The starting design was a 67-residue minibinder with two helices, which lay across a sheet of strands on its target, a bacterial S-adenosylmethionine decarboxylase. All structures and outcomes here were computed, with each reported effect resting on a prediction of the interface rather than a measurement.

Target sequence: MGSALRLTDLMCGGGLTLATTIFNTMVVHHHTILIATVRRPSAKIECGDLEQFLHRLVKRIGMQELFKPIAIHGKYGFTGIVGIVTSHIAFHYFEEDHTLHFDVYSCKPYDIDTLLKFIDEYWGIEHGEILFVDRETLFDVKRYSYSAGRLAEVR

Starting binder sequence: GLFGSPKAPKRFFRWMEDLMELFDKLLGNPNLSDYVDDDTDEAKRKVKEVFMAAFASIYFTYKLVNQ

This is the structural model for those sequences.
Amino acid sequence: MGSALRLTDLMCGGGLTLATTIFNTMVVHHHTILIATVRRPSAKIECGDLEQFLHRLVKRIGMQELFKPIAIHGKYGFTGIVGIVTSHIAFHYFEEDHTLHFDVYSCKPYDIDTLLKFIDEYWGIEHGEILFVDRETLFDVKRYSYSAGRLAEVR
Amino acid sequence: GLFGSPKAPKRFFRWMEDLMELFDKLLGNPNLSDYVDDDTDEAKRKVKEVFMAAFASIYFTYKLVNQ
Repeated sequence: MGSALRLTDLMCGGGLTLATTIFNTMVVHHHTILIATVRRPSAKIECGDLEQFLHRLVKRIGMQELFKPIAIHGKYGFTGIVGIVTSHIAFHYFEEDHTLHFDVYSCKPYDIDTLLKFIDEYWGIEHGEILFVDRETLFDVKRYSYSAGRLAEVR
Repeated sequence: GLFGSPKAPKRFFRWMEDLMELFDKLLGNPNLSDYVDDDTDEAKRKVKEVFMAAFASIYFTYKLVNQ
């Protein structure tokens, strides 16, 4: 039993119950990575607010929490994470230059436009760049930009 | 761009450092039940798996943008 197969199955609930899983759910490996400059003032950020933001984001994209969101005010800015079933949402906000890193991985499909618009509502995205990786397609990477409330693919 | 910025690698490392702190804080928390419905070895294992996946995800991204 290879560790790689077990890890993949654990992360996304893979094909262990083959017929039922395939019939009732489509398992994907959607990975969205965002780096953005944001308008939200650092003085208006507290860990409790960030934990509530993550809680609401999980609901907005139709996911279920595995554990409650947790955030810290670290040395260089704020970092938060929430576990969703076999998946995660994590971010780091760098105070010095108002840069947000965001990482969303899920074995259930989600809408990137919904995700980015929700991040924008809280953070105020000035300009963002996105990598989207569908790990089922041999790690093909799609690139997007986000500004003025709009997501556009970049070649 | 933002991924190609000479500052980006440092930000990825800062992010992983903070996630290590959160990992230690959550699993070392005497009140883990405040974050998970069930304070069992299984619940702790699931938390560890999420953090390990997040570390791998962020490291993968770092390697992708630095090739």

The binder's opening loop placed Leu2 and Phe3 near the target's Ile35 and Glu129. Its first helix crossed the sheet, with Trp15 against the target's Ala90, His92 and Asp103. Its second helix ran past the target's Phe67 and His88. Each step made a few swaps in the working design, meaning the best one so far.

The first step was K25V+A53S+I58P. These binder positions had only grazed the target: Lys25 at Ile72, Ala53 at Met11 and His88, and Ile58 at Asp103. With the swaps in place, predicted binding fell. Ser53 gained a hydrogen bond to the target's His88, but Pro58 made no lasting contact and the binder's Trp15 lost a bond to the target backbone. Proline lacks the amide hydrogen a helix needs, so it may have disturbed the second helix. The starting design was kept.

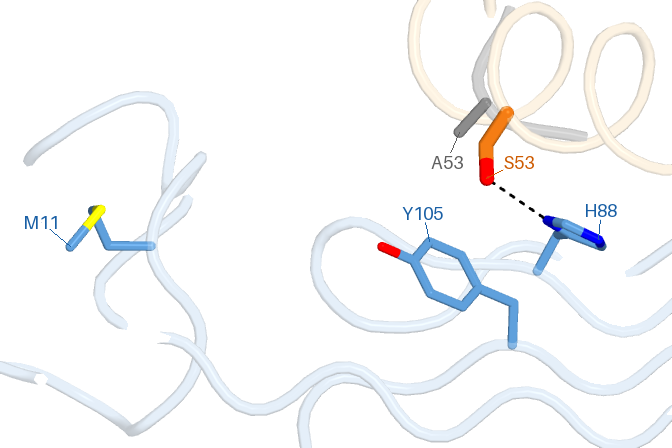
A53S near the target's Met11, His88 and Tyr105, with the old side chain gray, the new one orange and target residues blue. The close-ups each come from a single predicted structure, whose polar contacts are dashed; some don't hold up in repeat predictions, and the text doesn't count them.

Next came L2Y+F3L+F12P. The binder's Leu2 and Phe3 had covered a patch including the target's Ile33, Ile35 and Leu131, while Phe12 met Ile35 and His101. Under these swaps, modelled affinity went down. None of the new residues kept a stable hold, and the loop's backbone bond to the target's Glu129 vanished. The loop had apparently let go, perhaps encouraged by a proline in the adjoining helix. The swaps were dropped.

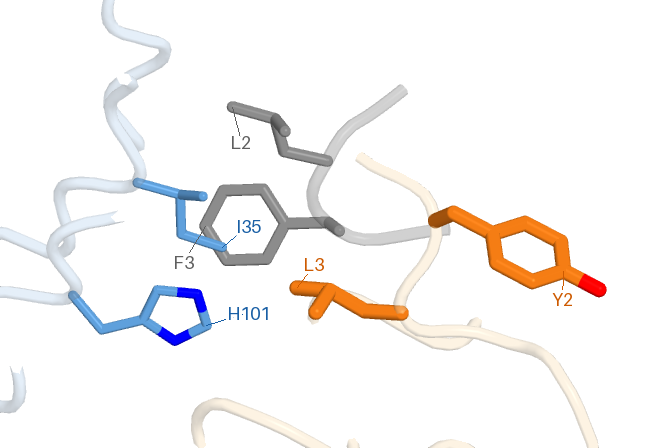
L2Y and F3L near the target's Ile35 and His101, with the old binder overlaid on the new pose.

In W15Y+D37M, the binder's Trp15 had rested on the target's Ala90, Phe91, His92, His101, Phe102 and Asp103, bonding to the Phe91 backbone. Asp37, in the binder's middle loop, had no regular partner. The variant's predicted affinity was higher than the working design's. Tyr15 kept most of that footprint and hydrogen-bonded to the target's Asp103 and the backbone of Ala90 and Phe91. A ring tipped with a hydroxyl plausibly suited this partly polar surface. Met37 made no consistent contact, making tyrosine the likelier contributor, and both swaps were carried forward.

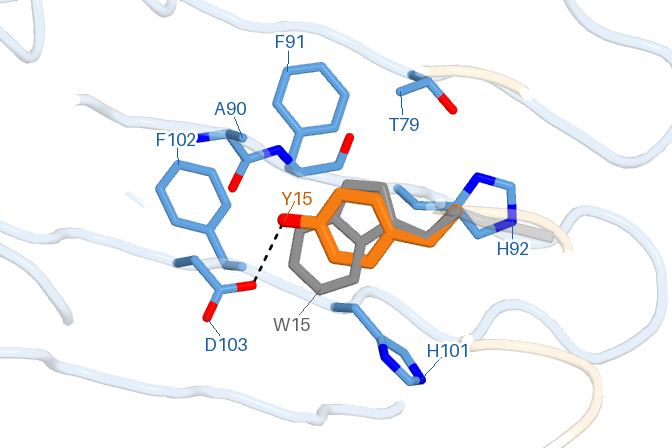
W15Y among the target's Ala90, Phe91, His92, His101 and Asp103.

F12A+Y15W changed the binder's Phe12, which leaned on the target's His101, and its hydrogen-bonded Tyr15. The complex seemed more loosely bound in the prediction. Ala12 fell out of contact, and tryptophan recovered its broad footprint without tyrosine's bonds. Either loss could have mattered, and Tyr15 stayed.

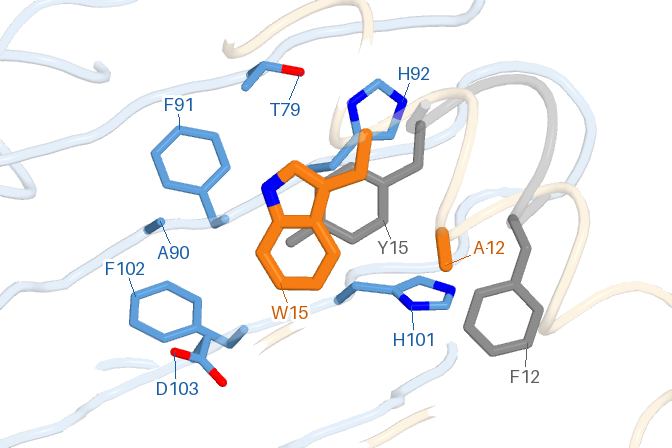
Y15W and F12A with the target's Ala90, Phe91, His92, His101 and Asp103.

L2R+F3Y+A54L altered the binder's two loop residues on the target's Ile35 patch, along with Ala54, which faced the target's His88. Put simply, the binder was predicted to stick far less tightly. Arg2 turned toward the target's Thr37 and Thr99, giving up the backbone bond to Glu129. Tyr3 bonded to the backbone of the target's Ile33 and Glu129, and Leu54 reached its Ile81 and Ala90. The new bonds may not have repaid burying polar groups on a greasy patch, and leucine may have crowded the helix. None was retained.

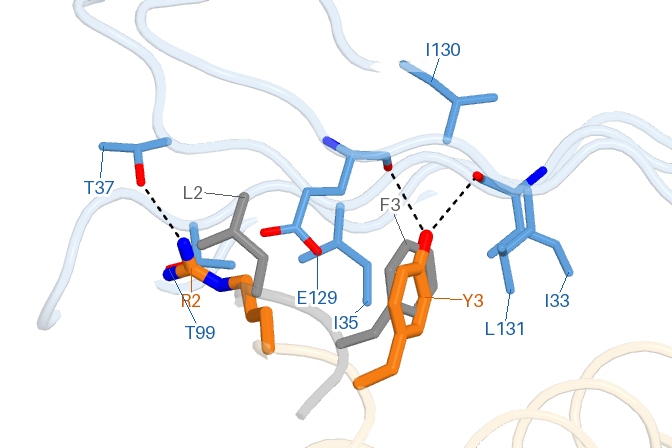
L2R and F3Y around the target's Ile33, Ile35, Thr37, Thr99 and Glu129.

F12L+Y15M+A53S revisited the binder's Phe12 by the target's His101, Tyr15 on the central sheet, and Ala53 at the fringe of the target's Ser87 and His88. The affinity prediction came back flat. Leu12 only brushed the target's His101, while Met15 still covered Ala90, Phe91 and His92. Ser53 bonded to the target's His88, and the binder's Lys7 formed salt bridges with the target's Glu96 and Asp97. Such gains may have offset the lost tyrosine bonds, which evidently were not indispensable. The working design was unchanged.

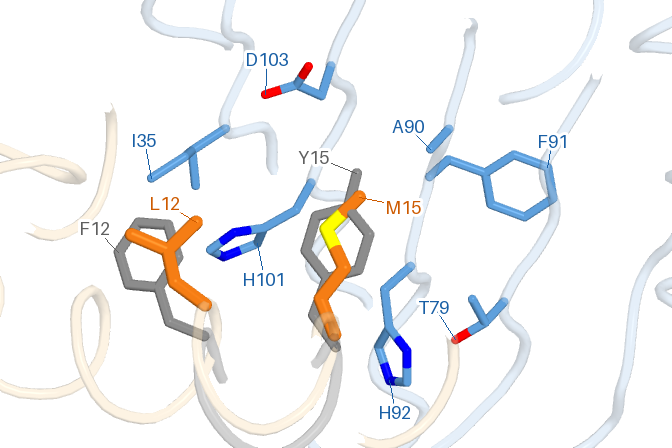
Y15M and F12L beside the target's Ala90, Phe91, His92 and His101.

F3Y+Y15L+S57T replaced the binder's Phe3 on the hydrophobic patch, Tyr15 on the sheet, and Ser57, which lightly met the target's His31, His88 and Arg135. With these in place, computed binding fell sharply. Tyr3 again bonded to the target backbone, Thr57 rested against the target's His31 and His88, and Leu15 retained only His92. Short, branched leucine probably spanned that site less well than methionine, though Tyr3 had now featured in two large losses. The variant was set aside.

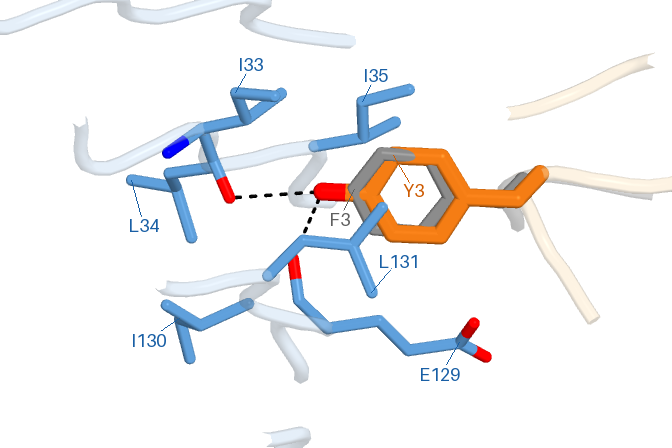
F3Y beside the target's Ile33, Ile35, Glu129 and Leu131.

Then came R11I+F60L. The binder's Arg11 had lain against the target's Phe94, Thr99 and His101, with a salt bridge to Asp97, and Phe60 had met Val133, Arg135 and Phe139. Expected affinity held steady. Ile11 preserved the nonpolar contacts, the binder's Lys7 took up the bridge to Asp97, and Leu60 made only a glancing contact. Neither original side chain appeared essential, but the swaps were not adopted.

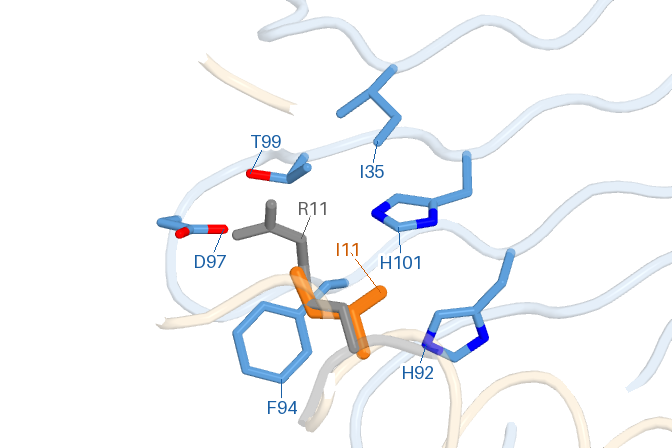
R11I near the target's Phe94, Asp97, Thr99 and His101.

F3M+Y15K exchanged the binder's Phe3, beside the target's Ile33 and Ile35, and Tyr15, bonded to the target's Asp103. Predicted affinity was about the same as the working design's. Met3 kept most of the patch and made a backbone bond to the target's Glu129. Lys15 lay along the target's His92 and Phe94 and bonded to His101. Long, flexible side chains could seemingly adapt to both sites, perhaps helped by new salt bridges from the binder's Lys7. The working design stood.

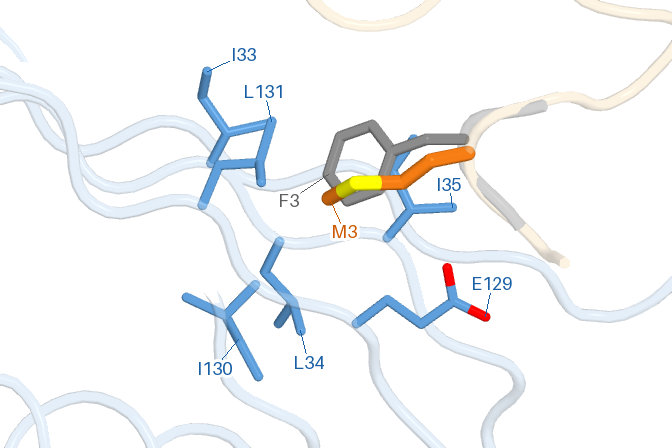
F3M against the target's Ile33, Ile35, Glu129, Ile130 and Leu131.

F3L+R11M+F12M changed the binder's Phe3 on its patch, and Arg11 and Phe12, which both touched the target's His101. The modelled complex seemed more loosely bound. Leu3 no longer reached the target's Ile33 or Ile130, Met11 kept the nonpolar contacts without the salt bridge, and Met12 lost contact. Since isoleucine had been tolerated at position 11, thinner coverage at 3 and 12 was the likelier cause. The swaps were discarded.

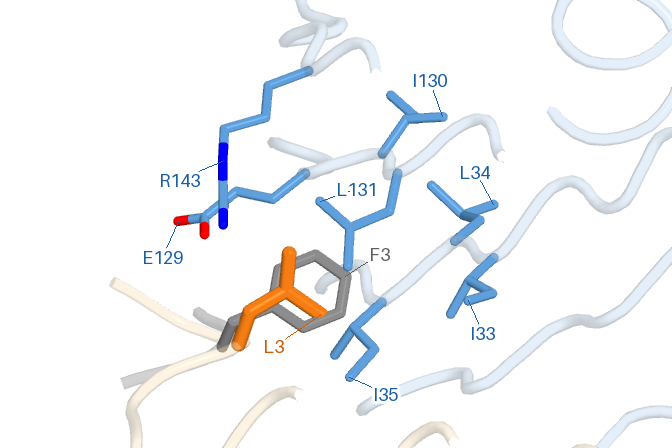
F3L near the target's Ile33, Ile35, Ile130 and Leu131.

In R14K+D38E+S57N, the binder's Arg14 had bonded to the target's Tyr76, Asp38 had no regular partner, and Ser57 had skimmed the target's His31, His88 and Arg135. This variant was predicted to stick more tightly. Lys14 lay against the target's Tyr76 and Phe94, while Glu38 stayed clear. Asn57 met the target's His31 and Tyr105 and hydrogen-bonded to Arg135, suggesting that its longer polar side chain bridged a gap serine had left. The binder's Lys7 and Arg11 also gained salt bridges, so no single swap could claim the credit. All three entered the working design.

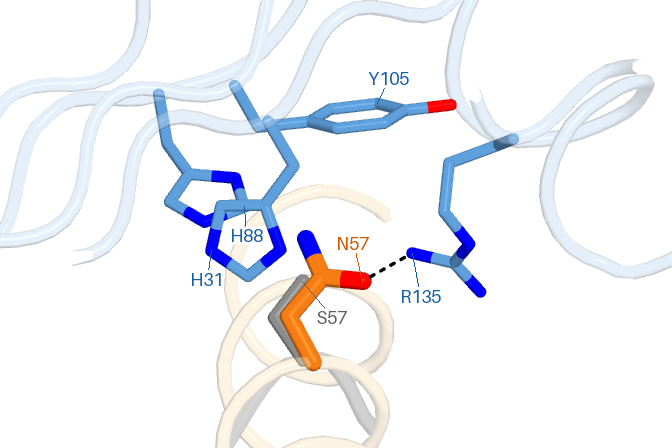
S57N among the target's His31, His88, Tyr105 and Arg135.

V47Y+V50S+A53S fell on the second helix, where the binder's Val47 and Val50 pressed on the target's Phe67, Val50 also met Gly83, and Ala53 grazed His88. The affinity prediction showed a large drop. Tyr47 still touched the target's Phe67, but Ser50 made only faint contacts, the binder shifted, and its salt bridges to the target's Glu96 broke. Ser53 had been tolerated once, so extra bulk at 47 or lost hydrophobic surface at 50 seemed more responsible. Nothing was carried forward.

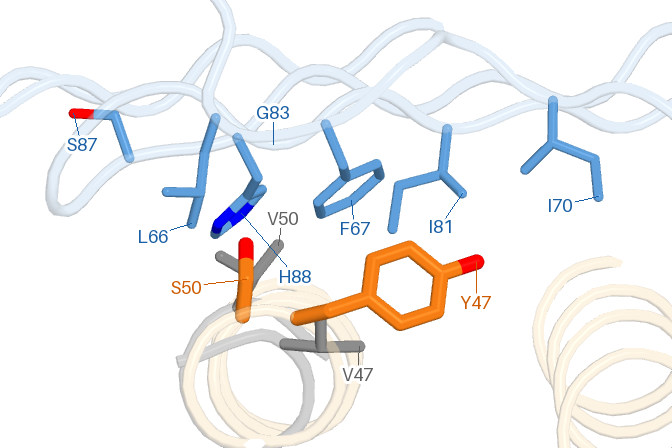
V50S and V47Y around the target's Leu66, Phe67 and Gly83.

N57V+T61M replaced the binder's Asn57, bonded to the target's Arg135, and Thr61, which touched the target's Ile33. With the pair in place, predicted binding fell. Met61 kept that contact, but Val57 retained only the target's His31. Valine cannot hydrogen-bond through its side chain, which fitted a preference for asparagine here. The working design was kept.

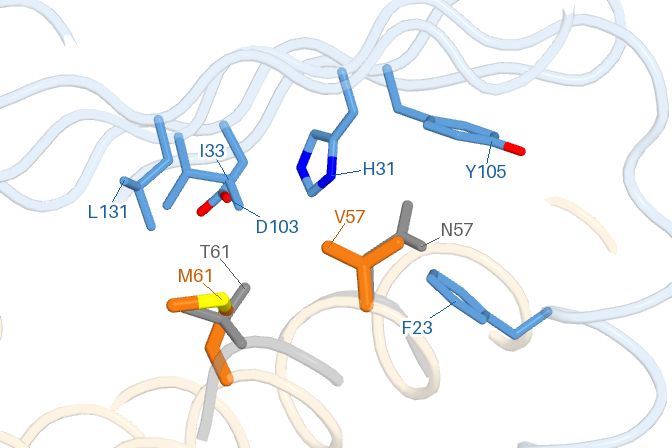
N57V and T61M near the target's His31, Ile33 and Tyr105, with the old binder overlaid on the new pose.

In D34P+F51L+F60G, the binder's Asp34 had brushed the target's Lys68, Phe51 had spanned its Phe67 and Ile81, and Phe60 by now had no lasting partner. Modelled affinity went down steeply. Leu51 kept Ile81 but lost Phe67, while Pro34 and Gly60 made only marginal contacts. The missing ring at 51 probably weakened the hydrophobic cluster, although glycine in a helix and proline in a loop could also have unsettled the fold. These swaps were dropped.

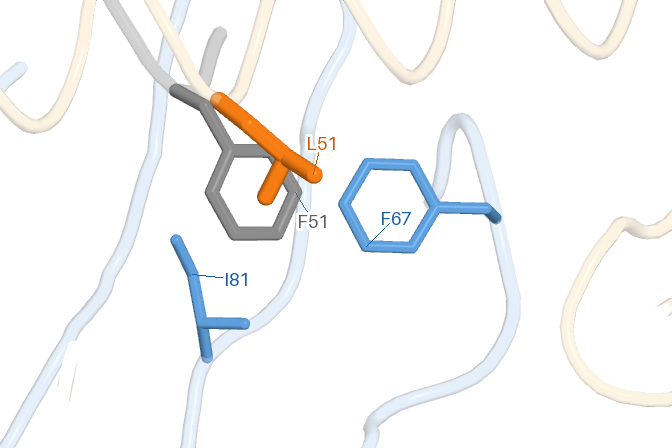
F51L beside the target's Phe67 and Ile81.

F3L+L26F+F51M changed the binder's Phe3 on its patch, and Leu26 and Phe51, which shared the target's Phe67. Predicted affinity was lower than the working design's. Leu3 again covered less, Phe26 moved to the target's Ile70, and Met51 kept Phe67 but lost Ile81. The binder also settled differently, suggesting that shape mattered here as well as hydrophobicity. The variant was not kept.

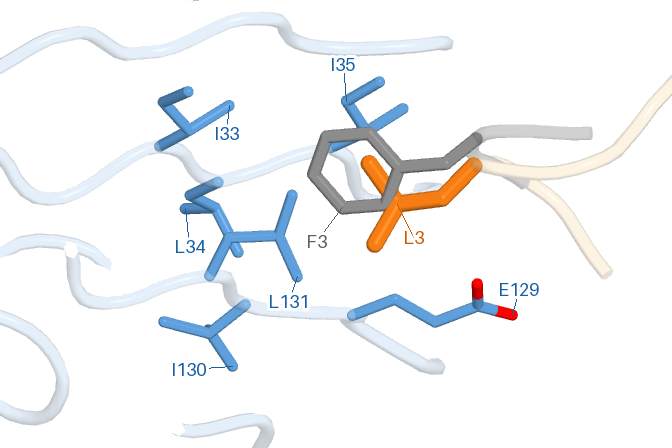
F3L with the target's Ile33, Ile35, Glu129 and Leu131.

K14D+L26A+A54M altered the binder's Lys14 by the target's Tyr76 and Phe94, Leu26 by Phe67, and Ala54 by His88. The computed complex seemed more loosely bound. Asp14 kept the same neighbors, Ala26 lost contact, and Met54 extended to the target's Ile81 and Ala90. The binder's Tyr35 also lost its backbone bond to the target's Lys68. A cavity at 26 and crowding at 54 were plausible causes, and the swaps were left out.

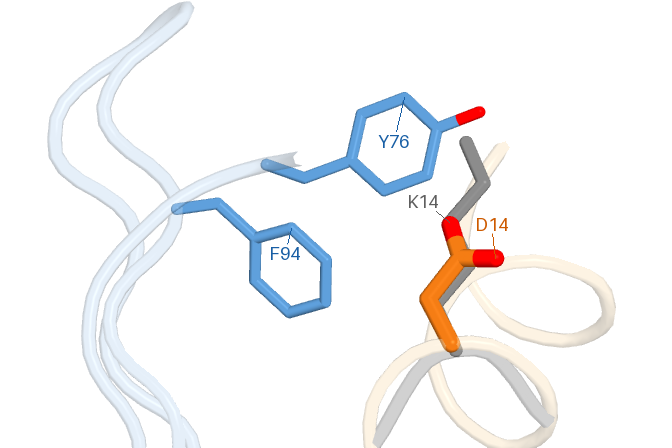
K14D next to the target's Tyr76 and Phe94.

The best design overall carried R14K+W15Y+D37M+D38E+S57N. It had a confidently modelled interface and was predicted to bind far better than the start.

Final binder sequence: GLFGSPKAPKRFFKYMEDLMELFDKLLGNPNLSDYVMEDTDEAKRKVKEVFMAAFANIYFTYKLVNQ

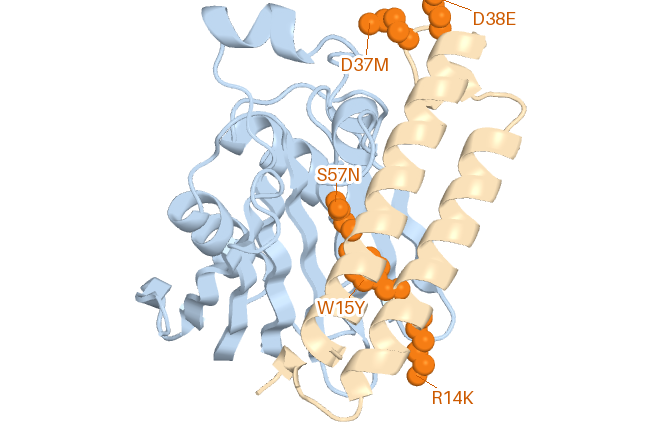
The whole final complex, with the target pale blue, the binder pale orange and the side chains changed from the start as orange spheres.

Because swaps came in groups, each positional preference remained an inference. The predictions favored hydrophobic coverage at two sites. The binder's Leu2 and Phe3 suited the target's Ile35 and Leu131 patch, with methionine tolerated at 3. Its Leu26, Val47, Val50 and Phe51 suited the cluster around the target's Phe67.

Between those sites, the predictions favored tyrosine at binder position 15, where the target's His92 and Asp103 offered a partly polar surface, though methionine and lysine were tolerated. They also favored keeping Phe12 near the target's His101 and placing asparagine at 57, within reach of its Arg135. The binder's Lys7 and Arg11 complemented the target's acidic Glu96 and Asp97, although Arg11 was replaceable.

The features to avoid, each seen only in variants with weaker predicted binding, were proline or glycine in the binder's helices, tyrosine or leucine at 3, leucine at 15, bulky side chains at 54, and changes of size around the target's Phe67.